Scientist: The target is a copper-binding protein: MNLKIATALVLSLSTAGIARAEITVSEAYARAAMPSAPTGAIYMVLHNDGPEDDRLLAAESEIAAKTMLHGSSESAGGVMKMTGHAQGVVIPAGGSHAFAQGGDHVMLMGLTRSLEQGATVSLVLTFEQAGEMRLEVPVDLER

The starting minibinder is: MPYTEEEAERRIRELRRRLERIRRRYPDAEELELFYYSFEYGDDELARRFARALRERYRSNEDIRDLVDEFEELRRRLRR

Structure prediction before any mutation:
């Protein structure tokens, strides 16, 4: 058997394809108690189809004076609190993380425009691995 | 019977001013601010959880109880 098999060396180039975090977003919507409320929230589901964990570090919107990643928790003794995610929110590799009513959310404070049903809110998400992602989030006051 | 947006805004401002007065009198009731924000988002699940927690921790505080009850009534009317 001749071993033109020099091709075996090409195999060394077989390469780990570059693994990349890849985030997609579903079920995104913004709401407030009514269109003119000065504070609102964005809810969404973040999906990480990549091979490594990613982390949502920040969220920003031009219609809010301040945005924060918030969650709720109950401590011993029944004290409810709303806590910031100063270290960000992990989106596990191959998994997802929900920002859902009653739980994690993006808080929009000091809204400069009304959240009218059917309008959109610009949102920029910053991930540790995936970088920046820009979304247009529909307002849905009926969810 | 639903509120008009103008009626709701007026009612919210009234309740917010009462919340501010109560918070000055009871500065340790930080949960009341968090309840207000959850109401302002229109996050019914979160608002209900805070309302329950406030009622349990401050059950003998008529000022806080009454304020929470009025916000919960407003929330229900905004939703139907």
């Amino acid at each position: 058997m001749n071993l033109k098999i020099a091709t075996a060396l090409v195999l060394s180039l077989s390469t780990a394809g570059i693994a990349r975090a890849e985030i997609t977003v579903s079920e995104a919507y913004a709401r407030a108690a009514m269109p003119s409320a000065p504070t609102g929230a964005i809810y969404m589901v973040l999906h990480n189809d990549g091979p490594e964990d990613d982390r949502l570090l920040a969220a920003e919107s031009e219609i809010a004076a301040k945005t924060m990643l918030h969650g709720s928790s109950e401590s011993a003794g029944g004290v409810m609190k709303m806590t910031g995610h100063a270290q960000g929110v992990v989106i596990p590799a191959g998994g997802s993380h929900a920002f859902a009513q009653g739980g994690d959310h993006v808080m929009l404070m000091g809204l400069t425009r009304s959240l009218e049903q059917g309008a959109t809110v610009s949102l920029v998400l910053t991930f540790e691995q995936a970088g920046e992602m820009r979304l247009e989030v529909p307002v849905d006051l009926e969810r | 019977m639903p509120y008009t947006e103008e009626e709701a805004e007026r009612r919210i401002r009234e309740l917010r001013r009462r919340l501010e007065r109560i918070r000055r009198r009871y500065p340790d009731a930080e949960e009341l601010e968090l309840f207000y924000y959850s109401f302002e988002y229109g996050d019914d699940e979160l608002a209900r959880r805070f309302a329950r927690a406030l009622r349990e921790r401050y059950r003998s505080n008529e000022d806080i109880r009454d304020l929470v009850d009025e916000f919960e009534e407003l929330r229900r009317r905004l939703r139907r």

Colleague: Every structure and outcome here reflects a computer prediction of the interface, not a laboratory measurement.

Scientist: What does changing binder Arg49 to Trp, in helix 3, do?

Colleague: The starting design has no reliable placement on the target, and this mutant underperforms it in silico. Its placement is uncertain too, so contacts cannot explain why.

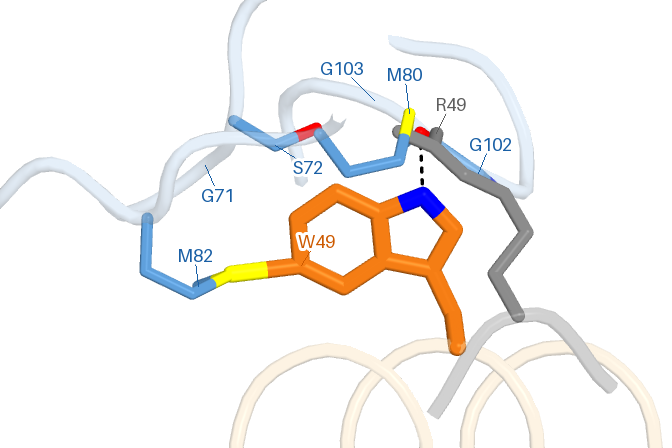
Binder Arg49 to Trp near target Met80, Met82 and Gly102, with the old side chain gray, the new one orange and target residues blue. Throughout, dashed lines are the polar contacts of just the one model drawn; the text counts only contacts that most of the models share.

Scientist: And Glu45 to Thr, in the same helix?

Colleague: That brings a predicted gain and becomes the parent sequence. The binder now has a defined position, with Thr45 against target Gln101 and Gly102, which may help seat it.

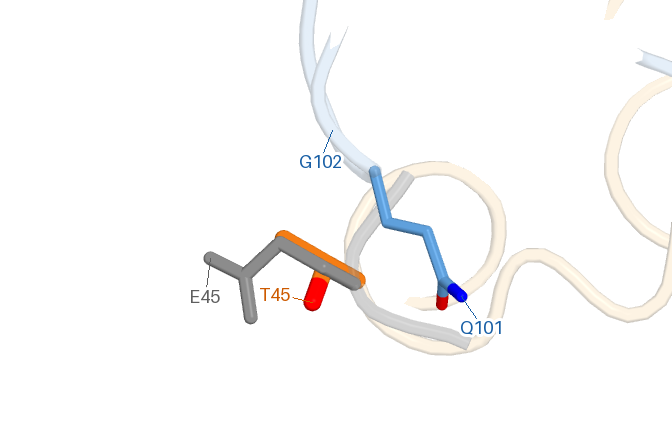
Binder Glu45 to Thr beside target Gln101 and Gly102.

Scientist: What about Tyr41 to Met, in helix 2?

Colleague: Tyr41 lies against target Thr39, Gly40, Ala41, His105 and Met107, hydrogen-bonding to His105 and, through its backbone, to Arg31 and Ala32. Predicted binding is far stronger with Met, which joins the parent sequence. It keeps the packing without those bonds, so a flexible, nonpolar chain probably fits these strands better than a rigid ring.

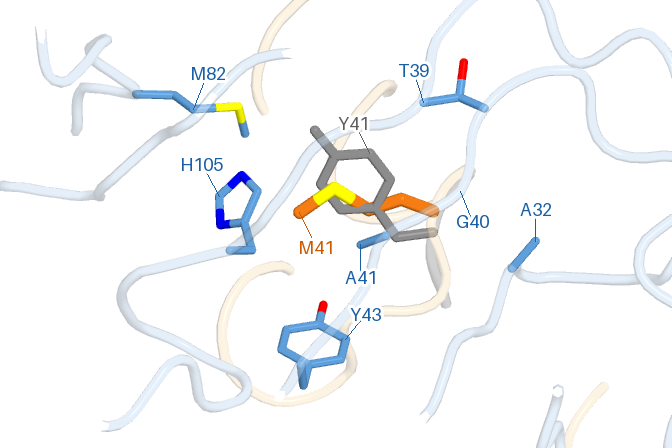
Binder Tyr41 to Met among target Thr39, Gly40, Ala41 and His105.

Scientist: Suppose we combine Glu9 to Asn, Glu40 to Gln and Arg49 to Ile.

Colleague: Glu9 touches target Met34 and Ser36, and Arg49 touches target Met80 and Gly102. Glu40, in helix 2, rests on target Pro38 and Thr39, hydrogen-bonding to the latter. The result is a predicted loss. Asn9 keeps its contacts, but Gln40 loses target Thr39 and Ile49 loses a hydrogen bond to target Gly102. Either could matter.

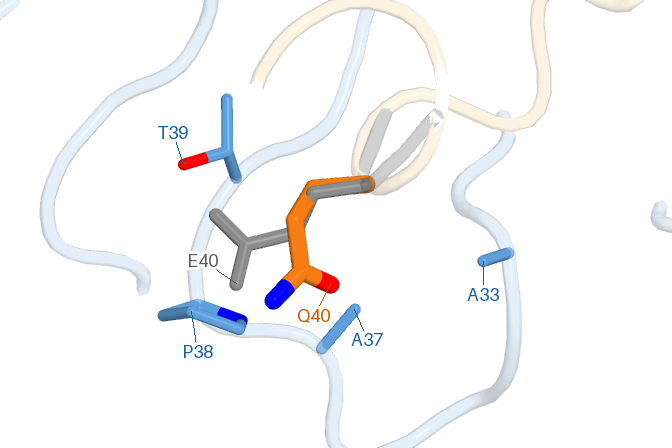
Binder Glu40 to Gln beside target Pro38 and Thr39.

Scientist: And Glu40 to Gly alone?

Colleague: Besides those contacts, Glu40 shares a backbone hydrogen bond with target Ala33. The predicted loss is large. Only that backbone bond survives at this position, and glycine may also loosen the helix.

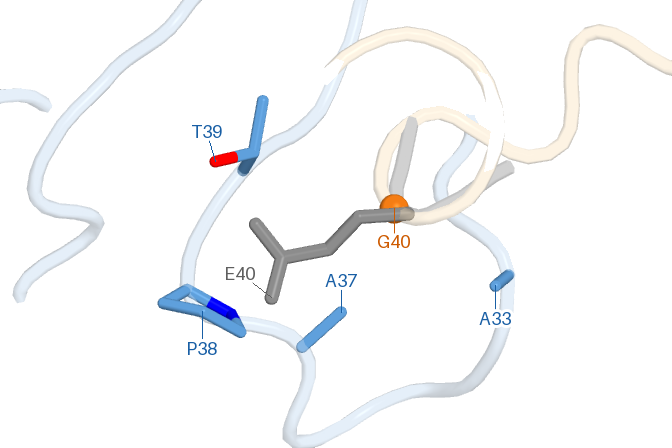
Binder Glu40 to Gly near target Ala33, Pro38 and Thr39.

Scientist: How about Glu5 to Arg, Leu34 to Asp and Ala53 to Met?

Colleague: Glu5, in helix 1, touches target Met34 and Ser36. Leu34, in helix 2, meets target Lys81 and Met82, and Ala53, in helix 3, meets target Met80. This mutant outperforms the parent sequence in silico and replaces it. Arg5 leans on target Pro35 and forms a salt bridge with Glu116, Asp34 hydrogen-bonds to the backbone of target Met82, and Met53 offers target Met80 a larger side chain. Any of the three might contribute.

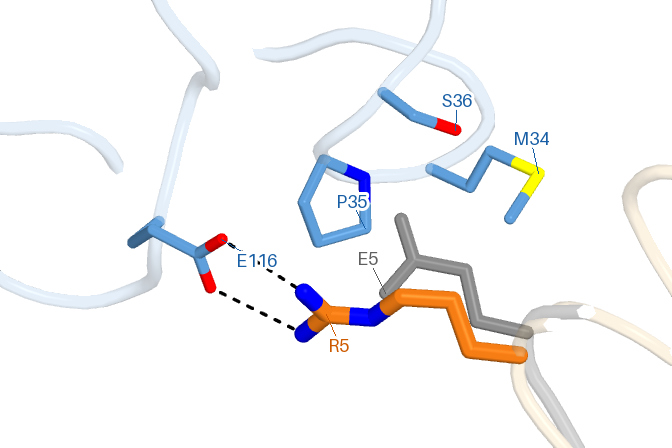
Binder Glu5 to Arg near target Met34, Pro35, Ser36 and Glu116.

Scientist: What does Glu40 to Phe do on that background?

Colleague: Glu40 still holds target Pro38 and Thr39. Predicted binding is weaker with Phe. The ring lies on target Ala37 and Pro38, which apparently does not repay losing Thr39.

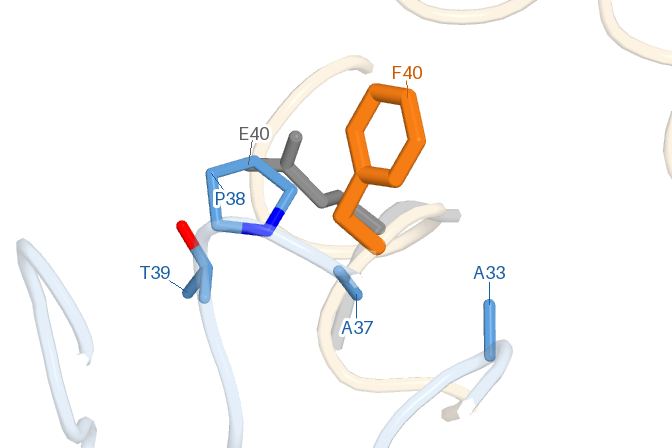
Binder Glu40 to Phe beside target Ala37, Pro38 and Thr39.

Scientist: And Glu31 to Val, in helix 2?

Colleague: Glu31 rests against target Val79. The prediction hardly moves, so the parent sequence stays. Val31 only grazes target Met80, suggesting that the old contact is dispensable.

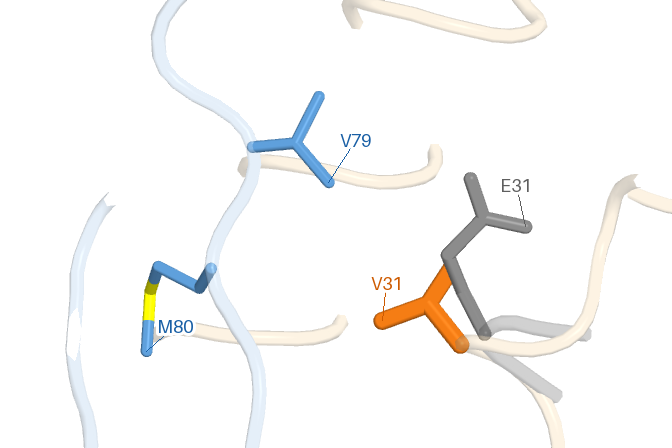
Binder Glu31 to Val near target Val79 and Met80.

Scientist: What happens with Ile12 to Leu, Glu40 to Val and Met41 to Tyr?

Colleague: Ile12 touches target Met34, Glu40 bonds to target Thr39, and Met41 sits among target Thr39, Gly40, Ala41, Met82 and His105. Predicted binding is far weaker. Leu12 and Val40 preserve their packing, but the Thr39 hydrogen bond goes. Tyr41 bonds to target His105 again, yet its earlier showing makes it a likely contributor to the loss.

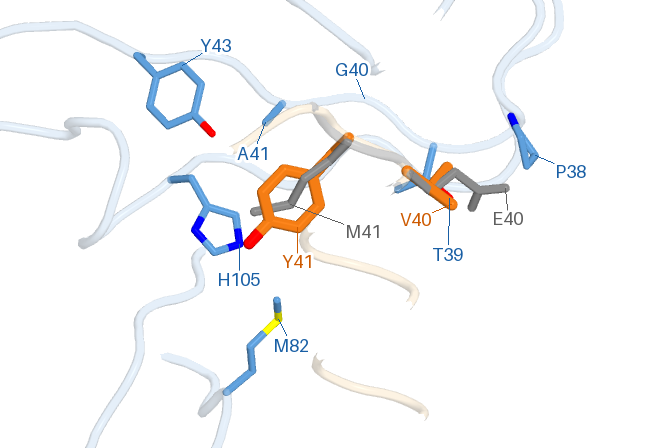
Binder Met41 to Tyr and Glu40 to Val among target Pro38, Thr39, Ala41 and His105.

Scientist: And Asp34 to Asn with Met41 to Tyr and Met53 to Ala?

Colleague: Asp34 bonds to target Met82, Met41 occupies the same strand patch, and Met53 meets target Met80. The mutant underperforms in silico. Asn34 loses the hydrogen bond, while Ala53 still reaches target Met80. Tyr41 is again a suspect, though the effects cannot be separated.

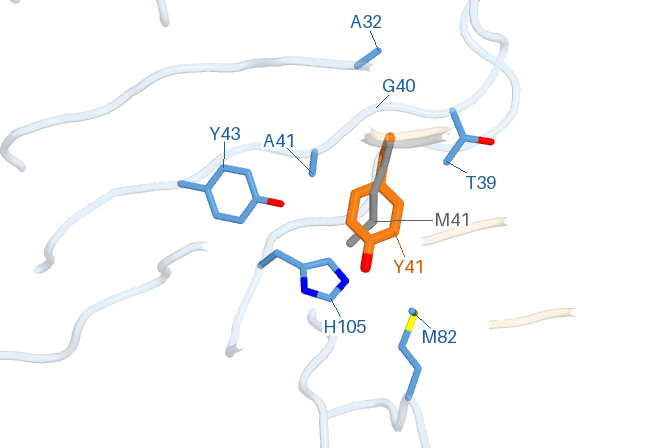
Binder Met41 to Tyr among target Thr39, Ala41, Met82 and His105.

Scientist: How do Ala8 to Val, Glu9 to Ala and Glu40 to Leu fare?

Colleague: Ala8 and Glu9, in helix 1, touch target Met34, with Glu9 bonding to target Ser36 and Glu40 to target Thr39. Predicted binding is about level, and the mutations are not kept. Both bonds disappear, but Val8 meets target Met34 and Leu40 covers target Pro38 and Thr39. Packing may count more than charge at position 40, unless the other mutations compensate.

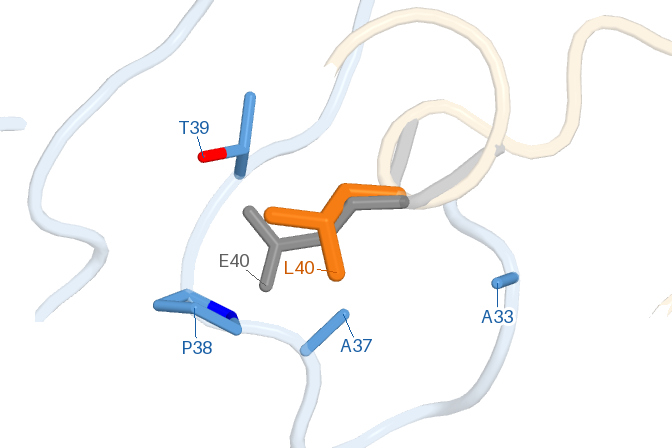
Binder Glu40 to Leu beside target Pro38 and Thr39.

Scientist: What if we return Thr45 to Glu?

Colleague: Thr45 contacts target Gln101 and Gly102. Reverting makes little difference in silico, and Thr stays. Glu45 reaches only target Gln101. Perhaps threonine's earlier advantage fades once other contacts hold the binder in place.

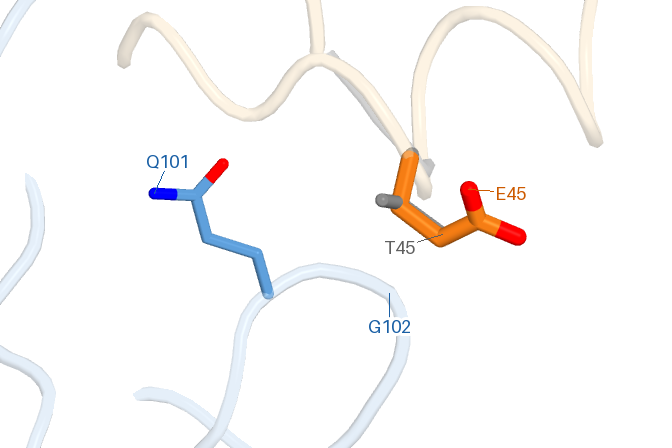
Binder Thr45 to Glu near target Gln101 and Gly102.

Scientist: And Thr45 to Ser, at those same contacts?

Colleague: Predicted binding is essentially unchanged, as is the parent sequence. Ser45 also keeps only target Gln101, so touching target Gly102 from here seems optional.

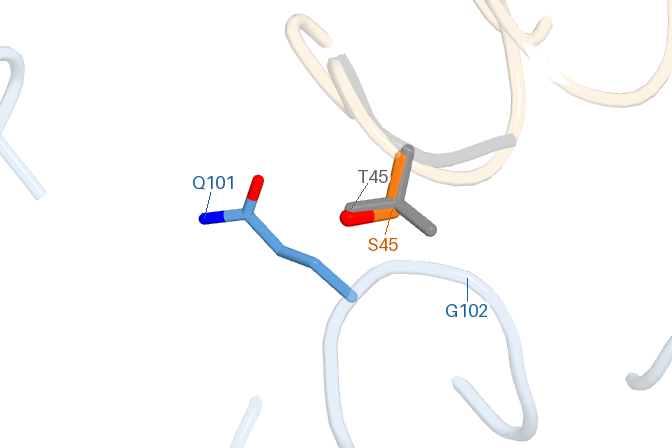
Binder Thr45 to Ser near target Gln101 and Gly102.

Scientist: What about Arg79 to Trp, in helix 4?

Colleague: Arg79 hydrogen-bonds to the backbone of target Glu142, while lying near the like charge of target Arg31. The swap gives a predicted loss. Trp79 instead touches target Ala33 and bonds to its backbone. The original bond may be worth more than relief from repulsion.

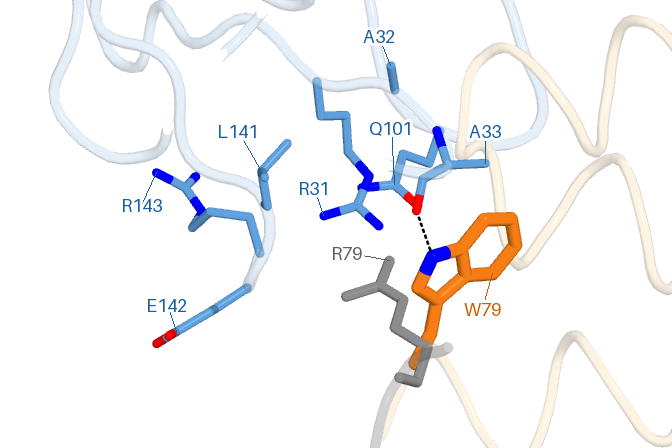
Binder Arg79 to Trp near target Arg31, Ala33 and Glu142.

Scientist: And Glu40 to Trp, where the glutamate meets target Pro38 and Thr39?

Colleague: It underperforms in silico. Trp40 spreads over target Met34, Ala37 and Pro38 but leaves Thr39, and binder Met41 loses target Thr39 and Gly40. The bulky ring probably disturbs its neighbor's fit.

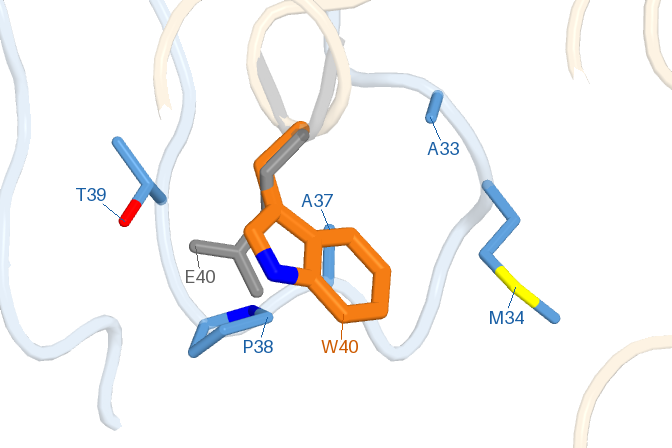
Binder Glu40 to Trp beside target Met34, Ala37, Pro38 and Thr39.

Scientist: What does Asp43 to Ile do, in the loop between helices 2 and 3?

Colleague: Asp43 nestles against target Tyr43 and Gln101, hydrogen-bonding to that tyrosine and the backbone of target Gly102. There is a large predicted loss. Ile43 still packs, reaching target His105 too, but makes neither bond, and binder Thr45 and Leu46 lose target Gly102. Those bonds likely anchor the start of helix 3.

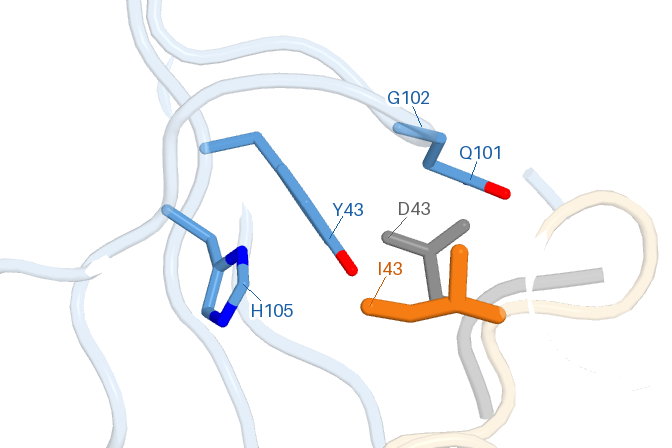
Binder Asp43 to Ile among target Tyr43, Gln101, Gly102 and His105.

Scientist: How about Arg5 to Ser, Ile12 to Phe and Arg79 to Lys?

Colleague: Arg5 pairs with target Glu116, Ile12 touches target Met34, and Arg79 bonds to target Glu142. Predicted binding is weaker. Phe12 retains its contact, but neither Ser5 nor Lys79 engages the target consistently. Arginine's reach may matter at either site.

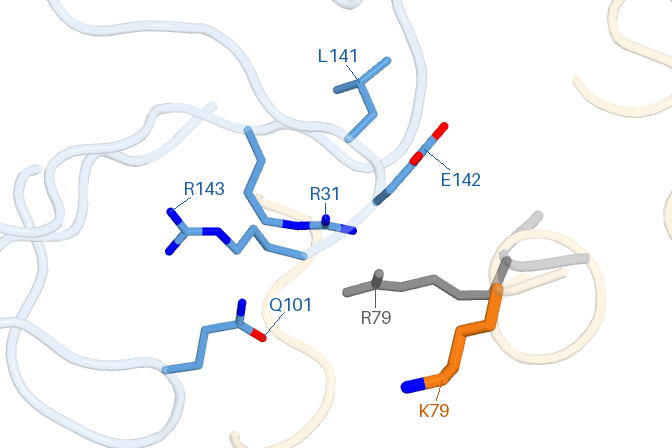
Binder Arg79 to Lys near target Arg31 and Glu142.

Scientist: And Glu40 to Lys, Phe50 to Glu and Arg79 to Leu?

Colleague: Phe50, in helix 3, covers target Met80, Lys81 and Met82, while Glu40 meets target Pro38 and Thr39, and Arg79 holds target Glu142. This mutant underperforms by a wide margin in silico. Lys40 keeps target Thr39 but loses Pro38, Glu50 retains only target Met80, and Leu79 merely brushes target Arg31 and Leu141. Placing a charge against methionines is plausibly costly, though no single mutation can be blamed.

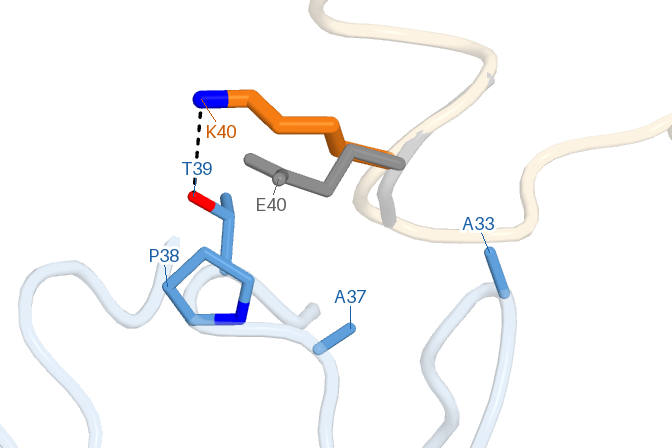
Binder Glu40 to Lys beside target Pro38 and Thr39.

Scientist: Which design comes out best overall?

Colleague: The one carrying Glu45 to Thr, Tyr41 to Met, Glu5 to Arg, Leu34 to Asp and Ala53 to Met. Its interface is confidently modelled, and predicted binding is far stronger than at the start: MPYTREEAERRIRELRRRLERIRRRYPDAEELEDFYYSFEMGDDTLARRFARMLRERYRSNEDIRDLVDEFEELRRRLRR

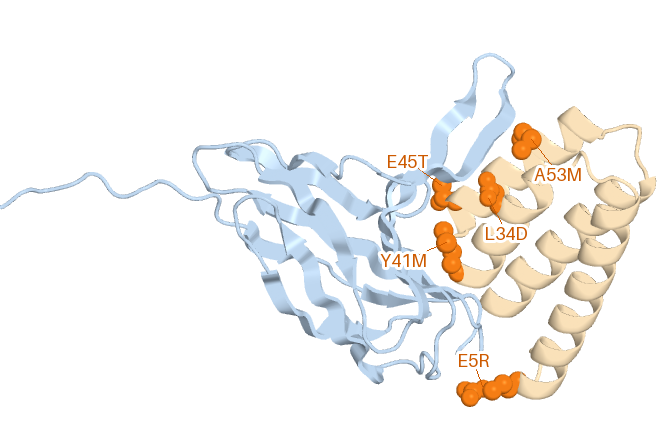
The final complex, with the target pale blue, the binder pale orange and side chains that differ from the start as orange spheres.

Scientist: So what does this target want from a binder?

Colleague: The predictions favor a core of flexible, nonpolar Met41 on the target's strands and Asp43 hydrogen-bonding to target Tyr43 and Gly102. Binder position 40 suits a medium-sized chain, Glu or possibly Leu, covering target Pro38 and Thr39.

With support only from combined mutations, they also favor nonpolar Phe50 and Met53 around target Met80, Asp34 at the backbone of target Met82, and Arg5 opposite target Glu116. Arg79 appears worth keeping for its bond to target Glu142, while binder positions 31 and 45 tolerate some change.

They argue against glycine or large aromatics at binder position 40, tyrosine at 41, a nonpolar replacement at 43, and tryptophan at 49 or 79.